# Minibinder design review: a Hyphomicrobiales thioesterase

The target was a thioesterase from Hyphomicrobiales.

Target sequence: MTKRTLAEEPRLACRALFPHWRPAVVRHSDLDPHGHVTNSVFAAWLDDGRYALLREVLRPLLPPDDLPALASLTVDFSREINFGDAPEIGTAVLRLGARSIVMGQGLFVGDSCAASAHSVTVVMDGRTRRARPLTEAERTALGRFGGRPE

Starting binder: SRITMDVLWRPLPDGETSRLTLRLTSADGEHTVDYVGPAEAVQASRREAMRELMRRAFAIVDEQNR

Predicted structure:
């Protein structure tokens, strides 16, 4: 996979990068008329992967009204996924800014990477409805899911 | 191929509704999908609203790439 999805993380196409995994199931309703899983389903699976990590990590720490919110997503689509494949979603926290969680993802069938993604998530303050700085507890918890070293 | 999505949420001037806008950029151009609803409903179900808007937005791009 090309590094244009993430200039700083060329390993998005490699399973070894990812500390967090979630399976996906291909259903007949996921297929376009040509029998291939659609881009919208890829996006939904990638969203499932981000949510699973964020729920595991942030749910115990977030105030009740604060919510993670996706600010941007870039996806490189490389290969088709077909009925009968057993896709897996790899997710890693690549970088933490003052207010941002940068995550990388790969969508895999075996060792074959069908898509790579780069995303920015912020935490919205429930009272102000604006992005807020990450707390130290949040930064520490998210840091446990960094991309694995080569 | 590459698709980039930017997300904008903003309250509207009436103070009681909000707009959630997804802007998708691909090699074939730019598409926008909007949701307008009560500010509380947008906030309370933001993930599910986002998920549905993503589905609609990427489906538009899927249709154009046929």
């Amino acid at each position: 996979m090309t590094k244009r999805t993430l200039a700083e993380e060329p390993r998005l196409a490699c399973r070894a990068l990812f500390p967090h995994w979630r399976p996906a199931v291909v259903r007949h309703s996921d297929l376009d008329p040509h029998g291939h899983v659609t881009n919208s389903v890829f996006a939904a699976w990638l969203d499932d992967g981000r949510y699973a990590l964020l729920r595991e990590v942030l749910r115990p720490l977030l105030p009740p009204d604060d919510l993670p919110a996706l600010a941007s997503l870039t996806v490189d689509f490389s290969r088709e996924i077909n009925f009968g494949d057993a896709p897996e979603i790899g997710t890693a926290v690549l970088r933490l800014g003052a207010r941002s969680i940068v995550m990388g993802q790969g969508l895999f069938v075996g060792d074959s990477c069908a898509a790579s993604a780069h995303s920015v998530t912020v935490v919205m303050d429930g009272r102000t409805r604006r992005a807020r700085p990450l707390t130290e507890a949040e930064r520490t918890a998210l840091g446990r899911f960094g991309g694995r070293p080569e | 191929s590459r698709i980039t999505m930017d997300v904008l949420w903003r309250p509207l001037p009436d103070g009681e509704t909000s707009r959630l806008t997804l802007r998708l950029t691909s090699a074939d151009g730019e598409h926008t999908v909007d949701y307008v609803g009560p500010a509380e409903a947008v906030q309370a179900s933001r993930r599910e609203a986002m998920r549905e808007l993503m589905r609609r937005a990427f489906a538009i791009v899927d249709e154009q790439n046929r």

All structures and effects on binding were predicted by computer, not measured.

## 1. p.Tyr35Arg/p.Arg46Gln

Binder Tyr35, on the third strand, had no stable target contact, while Arg46, on the helix, packed against target Ala69. Computed against the starting design, the pair was positive for binding and became the current lead. Arg35 stayed off the interface and Gln46 only grazed target Leu67, so the contacts did not explain the gain.

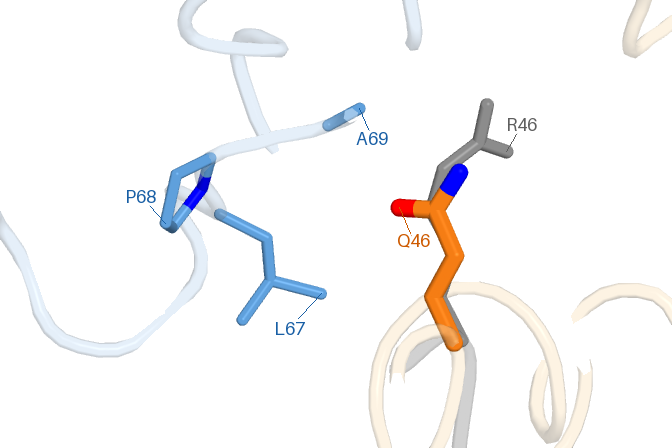
Binder p.Arg46Gln near target Leu67, Pro68 and Ala69, with the old side chain gray, the new one orange and target residues blue. The close-ups each come from a single predicted structure, whose polar contacts are dashed; some don't hold up in repeat predictions, and the text doesn't count them.

## 2. p.Arg2Trp/p.Val7Lys

Binder Arg2 lay against target Thr74 and formed a salt bridge with Asp76. Val7, on the first strand, packed on target Leu70 and Ala71 and paired with the latter's backbone. These swaps amounted to a large downgrade in predicted binding. No reliable pose emerged. Losing the salt bridge or putting a charge against nonpolar residues could each have been responsible.

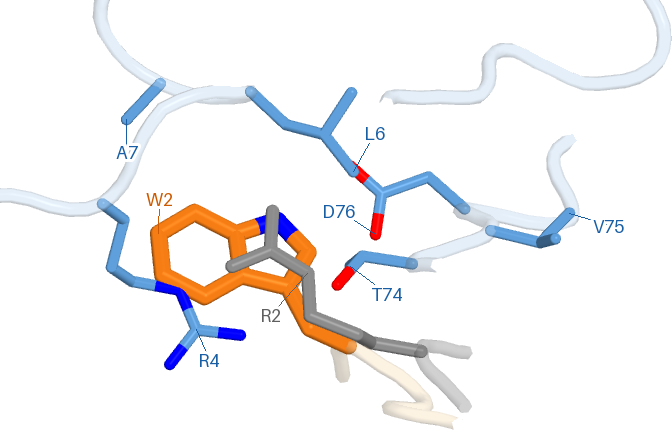
Binder p.Arg2Trp, overlaid on the earlier pose, near target Thr74, Val75 and Asp76.

## 3. p.Leu22Ala

Binder Leu22, on the second strand, made no lasting target contact. Shortened to alanine, it gave poorer modelled binding than the current lead. Ala22 also stayed off the target, while binder Met5 lost target Leu73 and Trp9 gained target Met124. The leucine may have supported the binder's own fold.

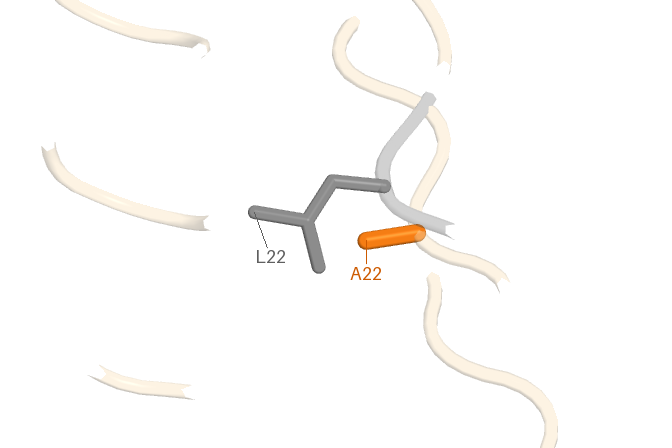
Binder p.Leu22Ala, with no target residue close enough to draw.

## 4. p.His31Leu/p.Glu40Pro/p.Met54Ala

Binder His31, on the third strand, and Glu40, in a loop, had no steady contacts. Met54, on the helix, packed against target Ala43. With these swaps in place, predicted binding rose sharply, and the variant became the current lead.

Leu31 remained off the interface, Pro40 brushed target Ala69, and Ala54 brushed target Ser40. The binder's first strand slid two residues along the target's: Ile3 now paired with target Phe77 instead of Val75, Met5 paired with Val75, and Thr4 hydrogen-bonded to Asp76. A smaller residue at 54 may have made room for this new register, though the swaps were not separated.

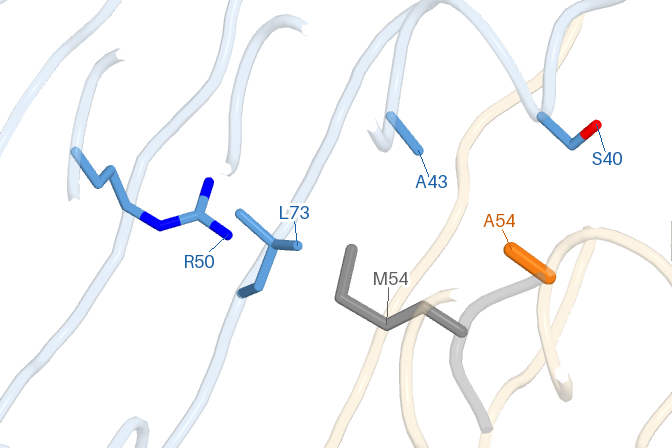
Binder p.Met54Ala near target Ser40, Ala43, Arg50 and Leu73.

## 5. p.Ile3Leu/p.Leu8Arg/p.Phe58Leu

On the binder's first strand, Ile3 paired with and packed on target Phe77, and Leu8 skimmed target Ala71 and Ser72. Phe58, on the helix, rested on target Asn39, Ser40 and Phe77. What this variant did to predicted binding was reduce it greatly.

Both new leucines kept their predecessors' partners, Arg8 added faint contacts with target Met1 and Thr2, and binder Gln43 lost target Tyr51. These small changes did not explain so large a drop.

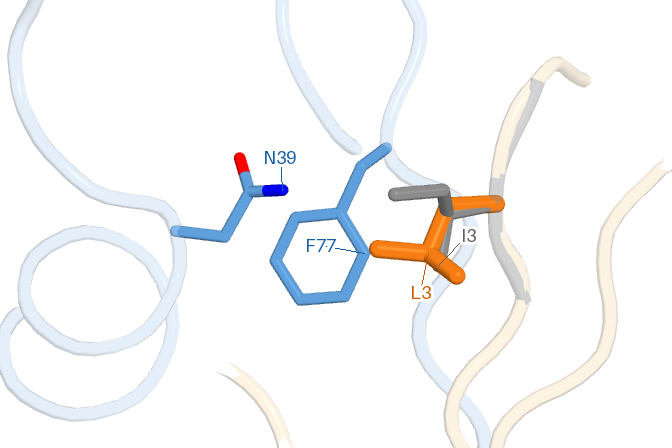
Binder p.Ile3Leu near target Asn39 and Phe77.

## 6. p.Ala54His

Binder Ala54 was only lightly in touch with target Ser40. Computed against the current lead, histidine was strongly negative for binding. His54 packed on target Ala43, as methionine had, and the strand returned to its original register. This suggested that bulk here obstructed the preferred pose, even while adding a contact.

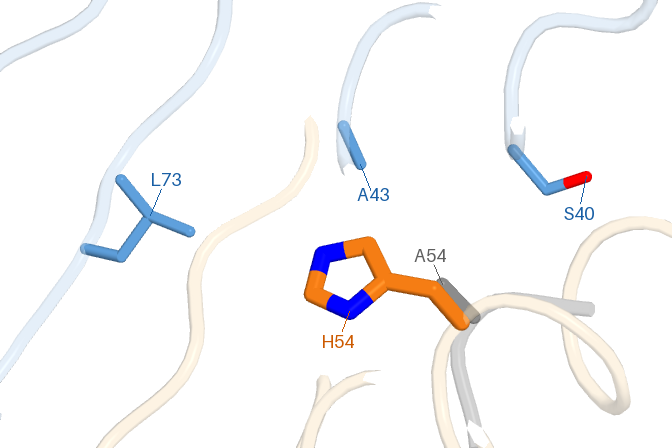
Binder p.Ala54His near target Ser40, Ala43 and Leu73.

## 7. p.Gln43Asp/p.Gln46Met/p.Arg55Glu

Along the binder's helix, Gln43 packed on target Tyr51 and Pro68, and Arg55 grazed target Ser40. Gln46 now packed on target Ala69 and Leu70 and hydrogen-bonded to the Leu70 backbone. Together the swaps were a downgrade to predicted binding.

Asp43 and Glu55 kept the same neighbors, but Met46 retained only Ala69, and binder Arg51 lost its hydrogen bond to the backbone of target Ala44. Methionine's inability to replace the amide's hydrogen bond may have mattered, as may added negative charge near target Asp47 and Asp48.

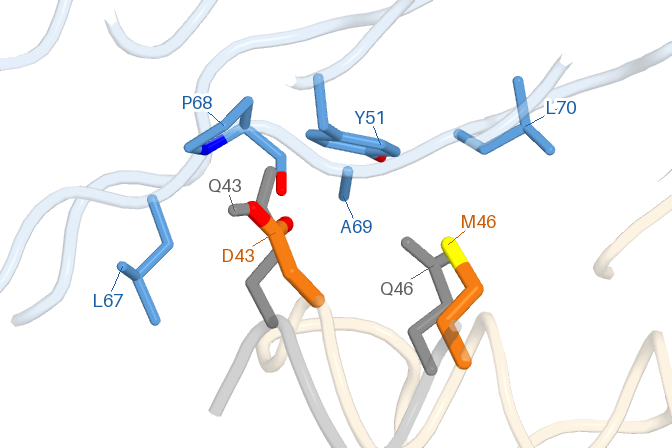
Binder p.Gln43Asp/p.Gln46Met near target Tyr51 and Leu67 through Leu70.

## 8. p.Pro11Leu

Binder Pro11, on the first strand, had no consistent target contact. With leucine there, modelled binding improved, and this variant became the current lead. Leu11 just reached target Arg129, while binder Trp9 moved its packing from target Ala71 to Met124. Proline restricts the backbone and lacks an amide hydrogen, so replacing it may have let the strand settle better.

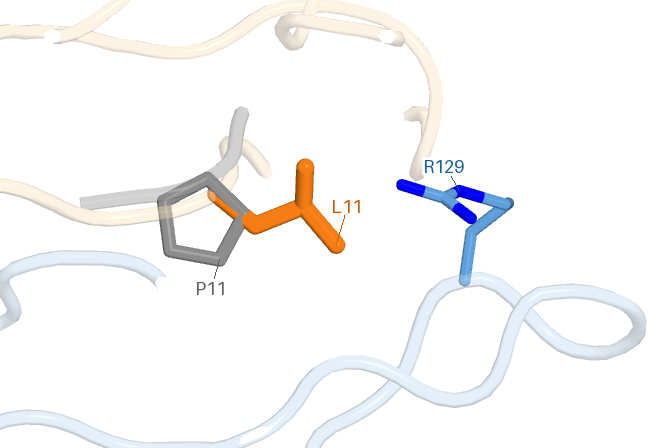
Binder p.Pro11Leu near target Arg129.

## 9. p.Arg55Thr

Binder Arg55 sat at the interface's margin, brushing target Ser40. With threonine in place, predicted binding stayed about level, and the current lead was kept. Thr55 made the same light contact. Binder Met50 gained target Leu70, while Arg51 lost its bonds to target Ala44, Asp47 and Asp48. Either those bonds were dispensable or the new packing compensated.

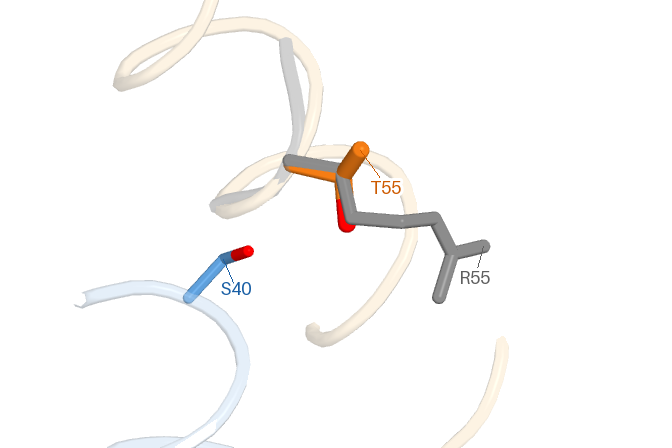
Binder p.Arg55Thr near target Ser40.

## 10. p.Phe58Leu

Binder Phe58 spanned target Asn39, Ser40 and Phe77. What this swap did to computed binding, tested alone, was reduce it. Leu58 held only Ser40, and the strand slipped toward its original register. The aromatic ring probably filled this site better, although leucine had reached all three partners in variant 5.

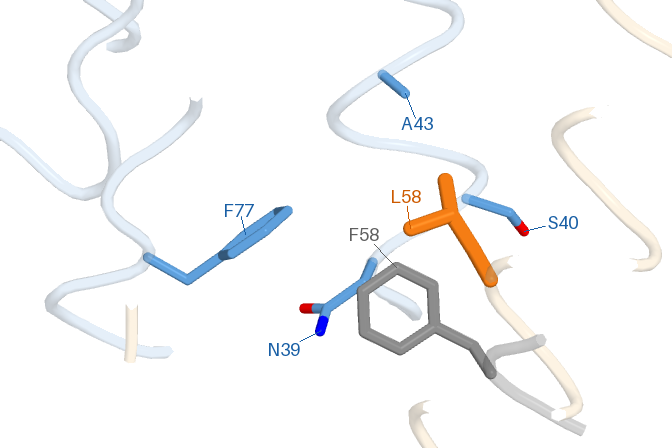
Binder p.Phe58Leu near target Asn39, Ser40, Ala43 and Phe77.

## 11. p.Met5Ile/p.Trp9Val/p.Phe58Thr

Binder Met5 paired with target Val75 and packed on Val75 and Phe77. Trp9 paired with target Ala71 and packed on Met124, and Phe58 covered target Asn39, Ser40 and Phe77. Computed against the current lead, the trio was strongly negative for binding. The complex could not be modelled with confidence. Three packing side chains had become shorter at once, plausibly leaving too little nonpolar contact.

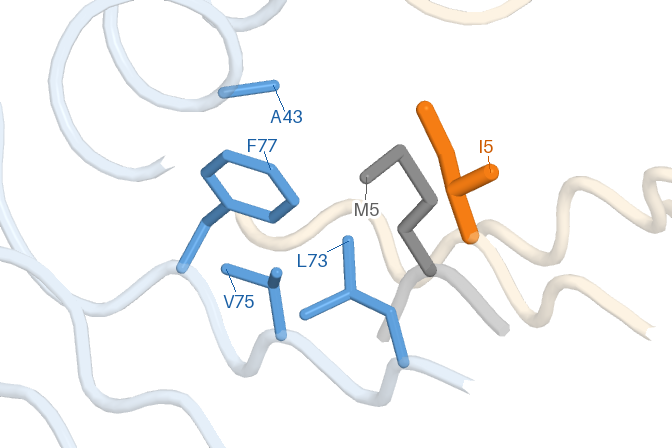
Binder p.Met5Ile, overlaid on the earlier pose, near target Ala43, Leu73, Val75 and Phe77.

## 12. p.Val7Gln

Binder Val7 met target Leu73 through both backbone pairing and side-chain packing. Glutamine proved a major downgrade to predicted binding. The pose shifted, with Gln7 pairing with target Ala71 and hydrogen-bonding to the Leu70 backbone, and binder Gln43 leaving target Tyr51 and Pro68. The site appeared to prefer a compact, nonpolar strand former, consistent with the lysine in variant 2.

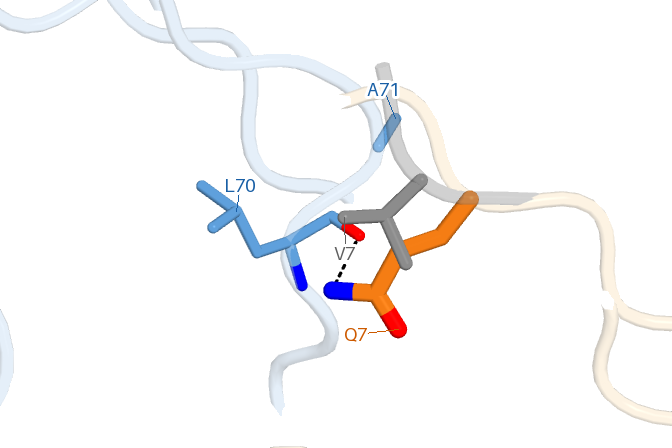
Binder p.Val7Gln near target Leu70 and Ala71, with the old binder overlaid on the new pose.

## 13. p.Met5Arg/p.Leu11Phe/p.Val42Asn

Binder Met5 lay against target Val75 and Phe77, while Leu11 and the loop residue Val42 grazed target Arg129 and Leu67, respectively. For this combination, modelled binding deteriorated steeply. No trustworthy pose was found. A charged arginine in methionine's nonpolar site was the likeliest cause, though it was not tested alone.

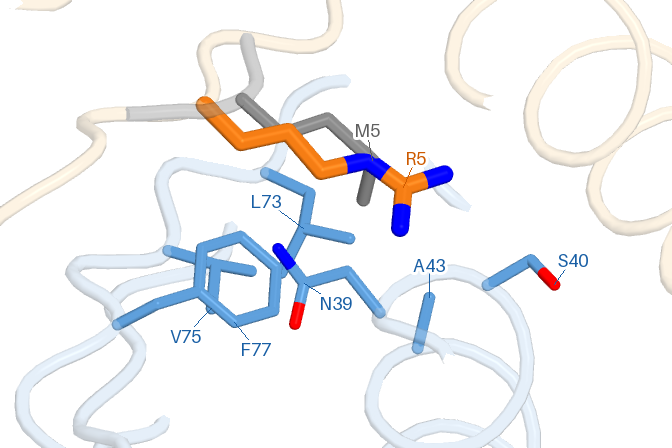
Binder p.Met5Arg near target Ala43, Leu73, Val75 and Phe77.

## 14. p.Arg47Met

Binder Arg47, on the helix, packed on target Asp47 and Tyr51 and formed salt bridges with Asp47 and Asp48. With methionine in place, predicted binding stayed roughly level, and the current lead stood. Met47 preserved the packing without the charge, suggesting that a long side chain sufficed. Binder Trp9 also regained target Ala71, and Arg23 no longer sat near the like-charged target Arg4, which may have offset the lost bridges.

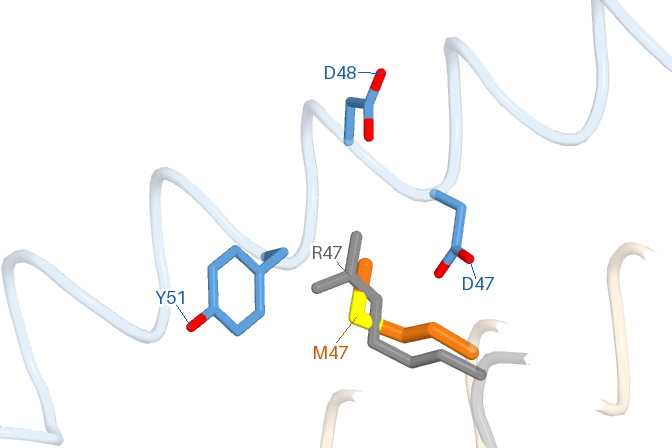
Binder p.Arg47Met near target Asp47, Asp48 and Tyr51.

## 15. p.Arg51Tyr/p.Arg55Glu

Binder Arg51 packed on target Ala44 and Asp47, hydrogen-bonded to the Ala44 backbone and formed salt bridges with Asp47 and Asp48. Arg55 skimmed target Ser40. What the pair did to expected binding was cut it severely.

Tyr51 packed on target Ser40, Val41 and Ala44, Glu55 settled on Ser40, and binder Trp9 lost target Met124. Variant 9 had tolerated losing Arg51's bridges, so tyrosine's bulk or the overall loss of positive charge near the aspartates may have mattered more.

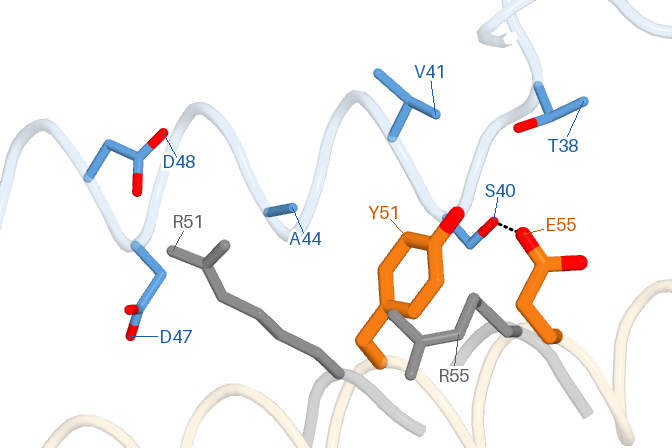
Binder p.Arg51Tyr/p.Arg55Glu near target Ser40, Val41, Ala44, Asp47 and Asp48.

## 16. p.Leu8Lys/p.Val42Trp/p.Gln46Glu

Binder Leu8 brushed target Ala71 and Ser72, and Val42 brushed target Leu67. Gln46 packed on target Ala69 and Leu70 and hydrogen-bonded to the Leu70 backbone. Computed against the current lead, these swaps were strongly negative for binding.

Lys8 kept the faint contacts and Trp42 spread over target Leu67 to Ala69, but Glu46 lost the hydrogen bond and most of the packing. Binder Asp6, Trp9 and Gln43 lost target Arg4, Met124 and Tyr51, respectively. Tryptophan may have wedged the surfaces apart, and glutamate could not donate a hydrogen bond as glutamine could.

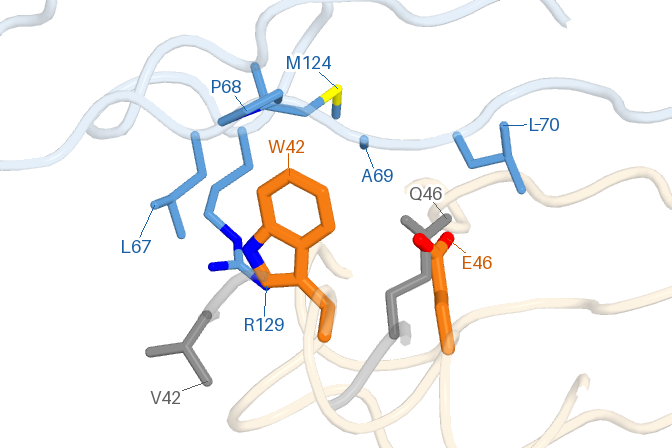
Binder p.Gln46Glu/p.Val42Trp near target Leu67 through Leu70, Met124 and Arg129.

## The final design and what the target favors

Variant 8 was the best overall, carrying p.Pro11Leu/p.His31Leu/p.Tyr35Arg/p.Glu40Pro/p.Arg46Gln/p.Met54Ala. Its interface was confidently modelled, and its predicted binding was far better than the starting design's.

Final binder: SRITMDVLWRLLPDGETSRLTLRLTSADGELTVDRVGPAPAVQASQREAMRELARRAFAIVDEQNR

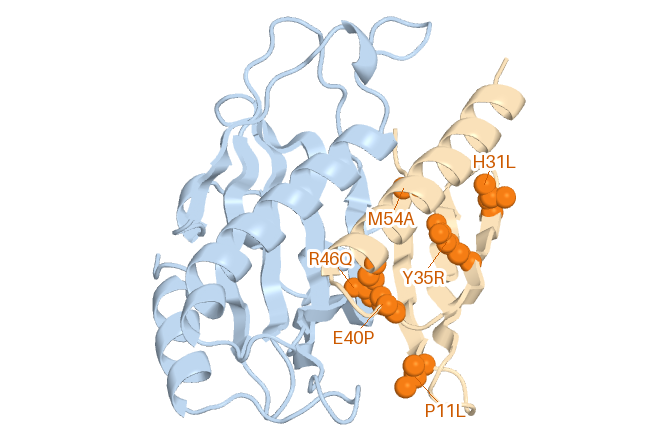
The final complex, with the target pale blue, the binder pale orange and side chains that differ from the start as orange spheres.

The predictions favored a strand that paired binder Ile3, Met5, Val7 and Trp9 with target Phe77, Val75, Leu73 and Ala71, respectively, and packed against the target through nonpolar side chains. Binder Thr4 and Asp6 added polar links to target Asp76, Thr74 and Arg4, and leucine was preferred over proline at binder position 11.

On the binder's helix, they favored a small residue at 54, an aromatic ring at 58 against target Phe77 and, less certainly, an amide at 46 for the backbone of target Leu70. Arg47 and Arg51 faced target Asp47 and Asp48, though either arginine's bridges could be lost with little change. Position 47 accepted methionine, and 55 accepted threonine.

The clearest things to avoid were bulk at binder position 54, a polar residue at 7, and trimming Phe58 or the non-contacting Leu22. Charge at 5 or 8 and acidic swaps on the helix also accompanied poorer predictions, but were tested only in combination.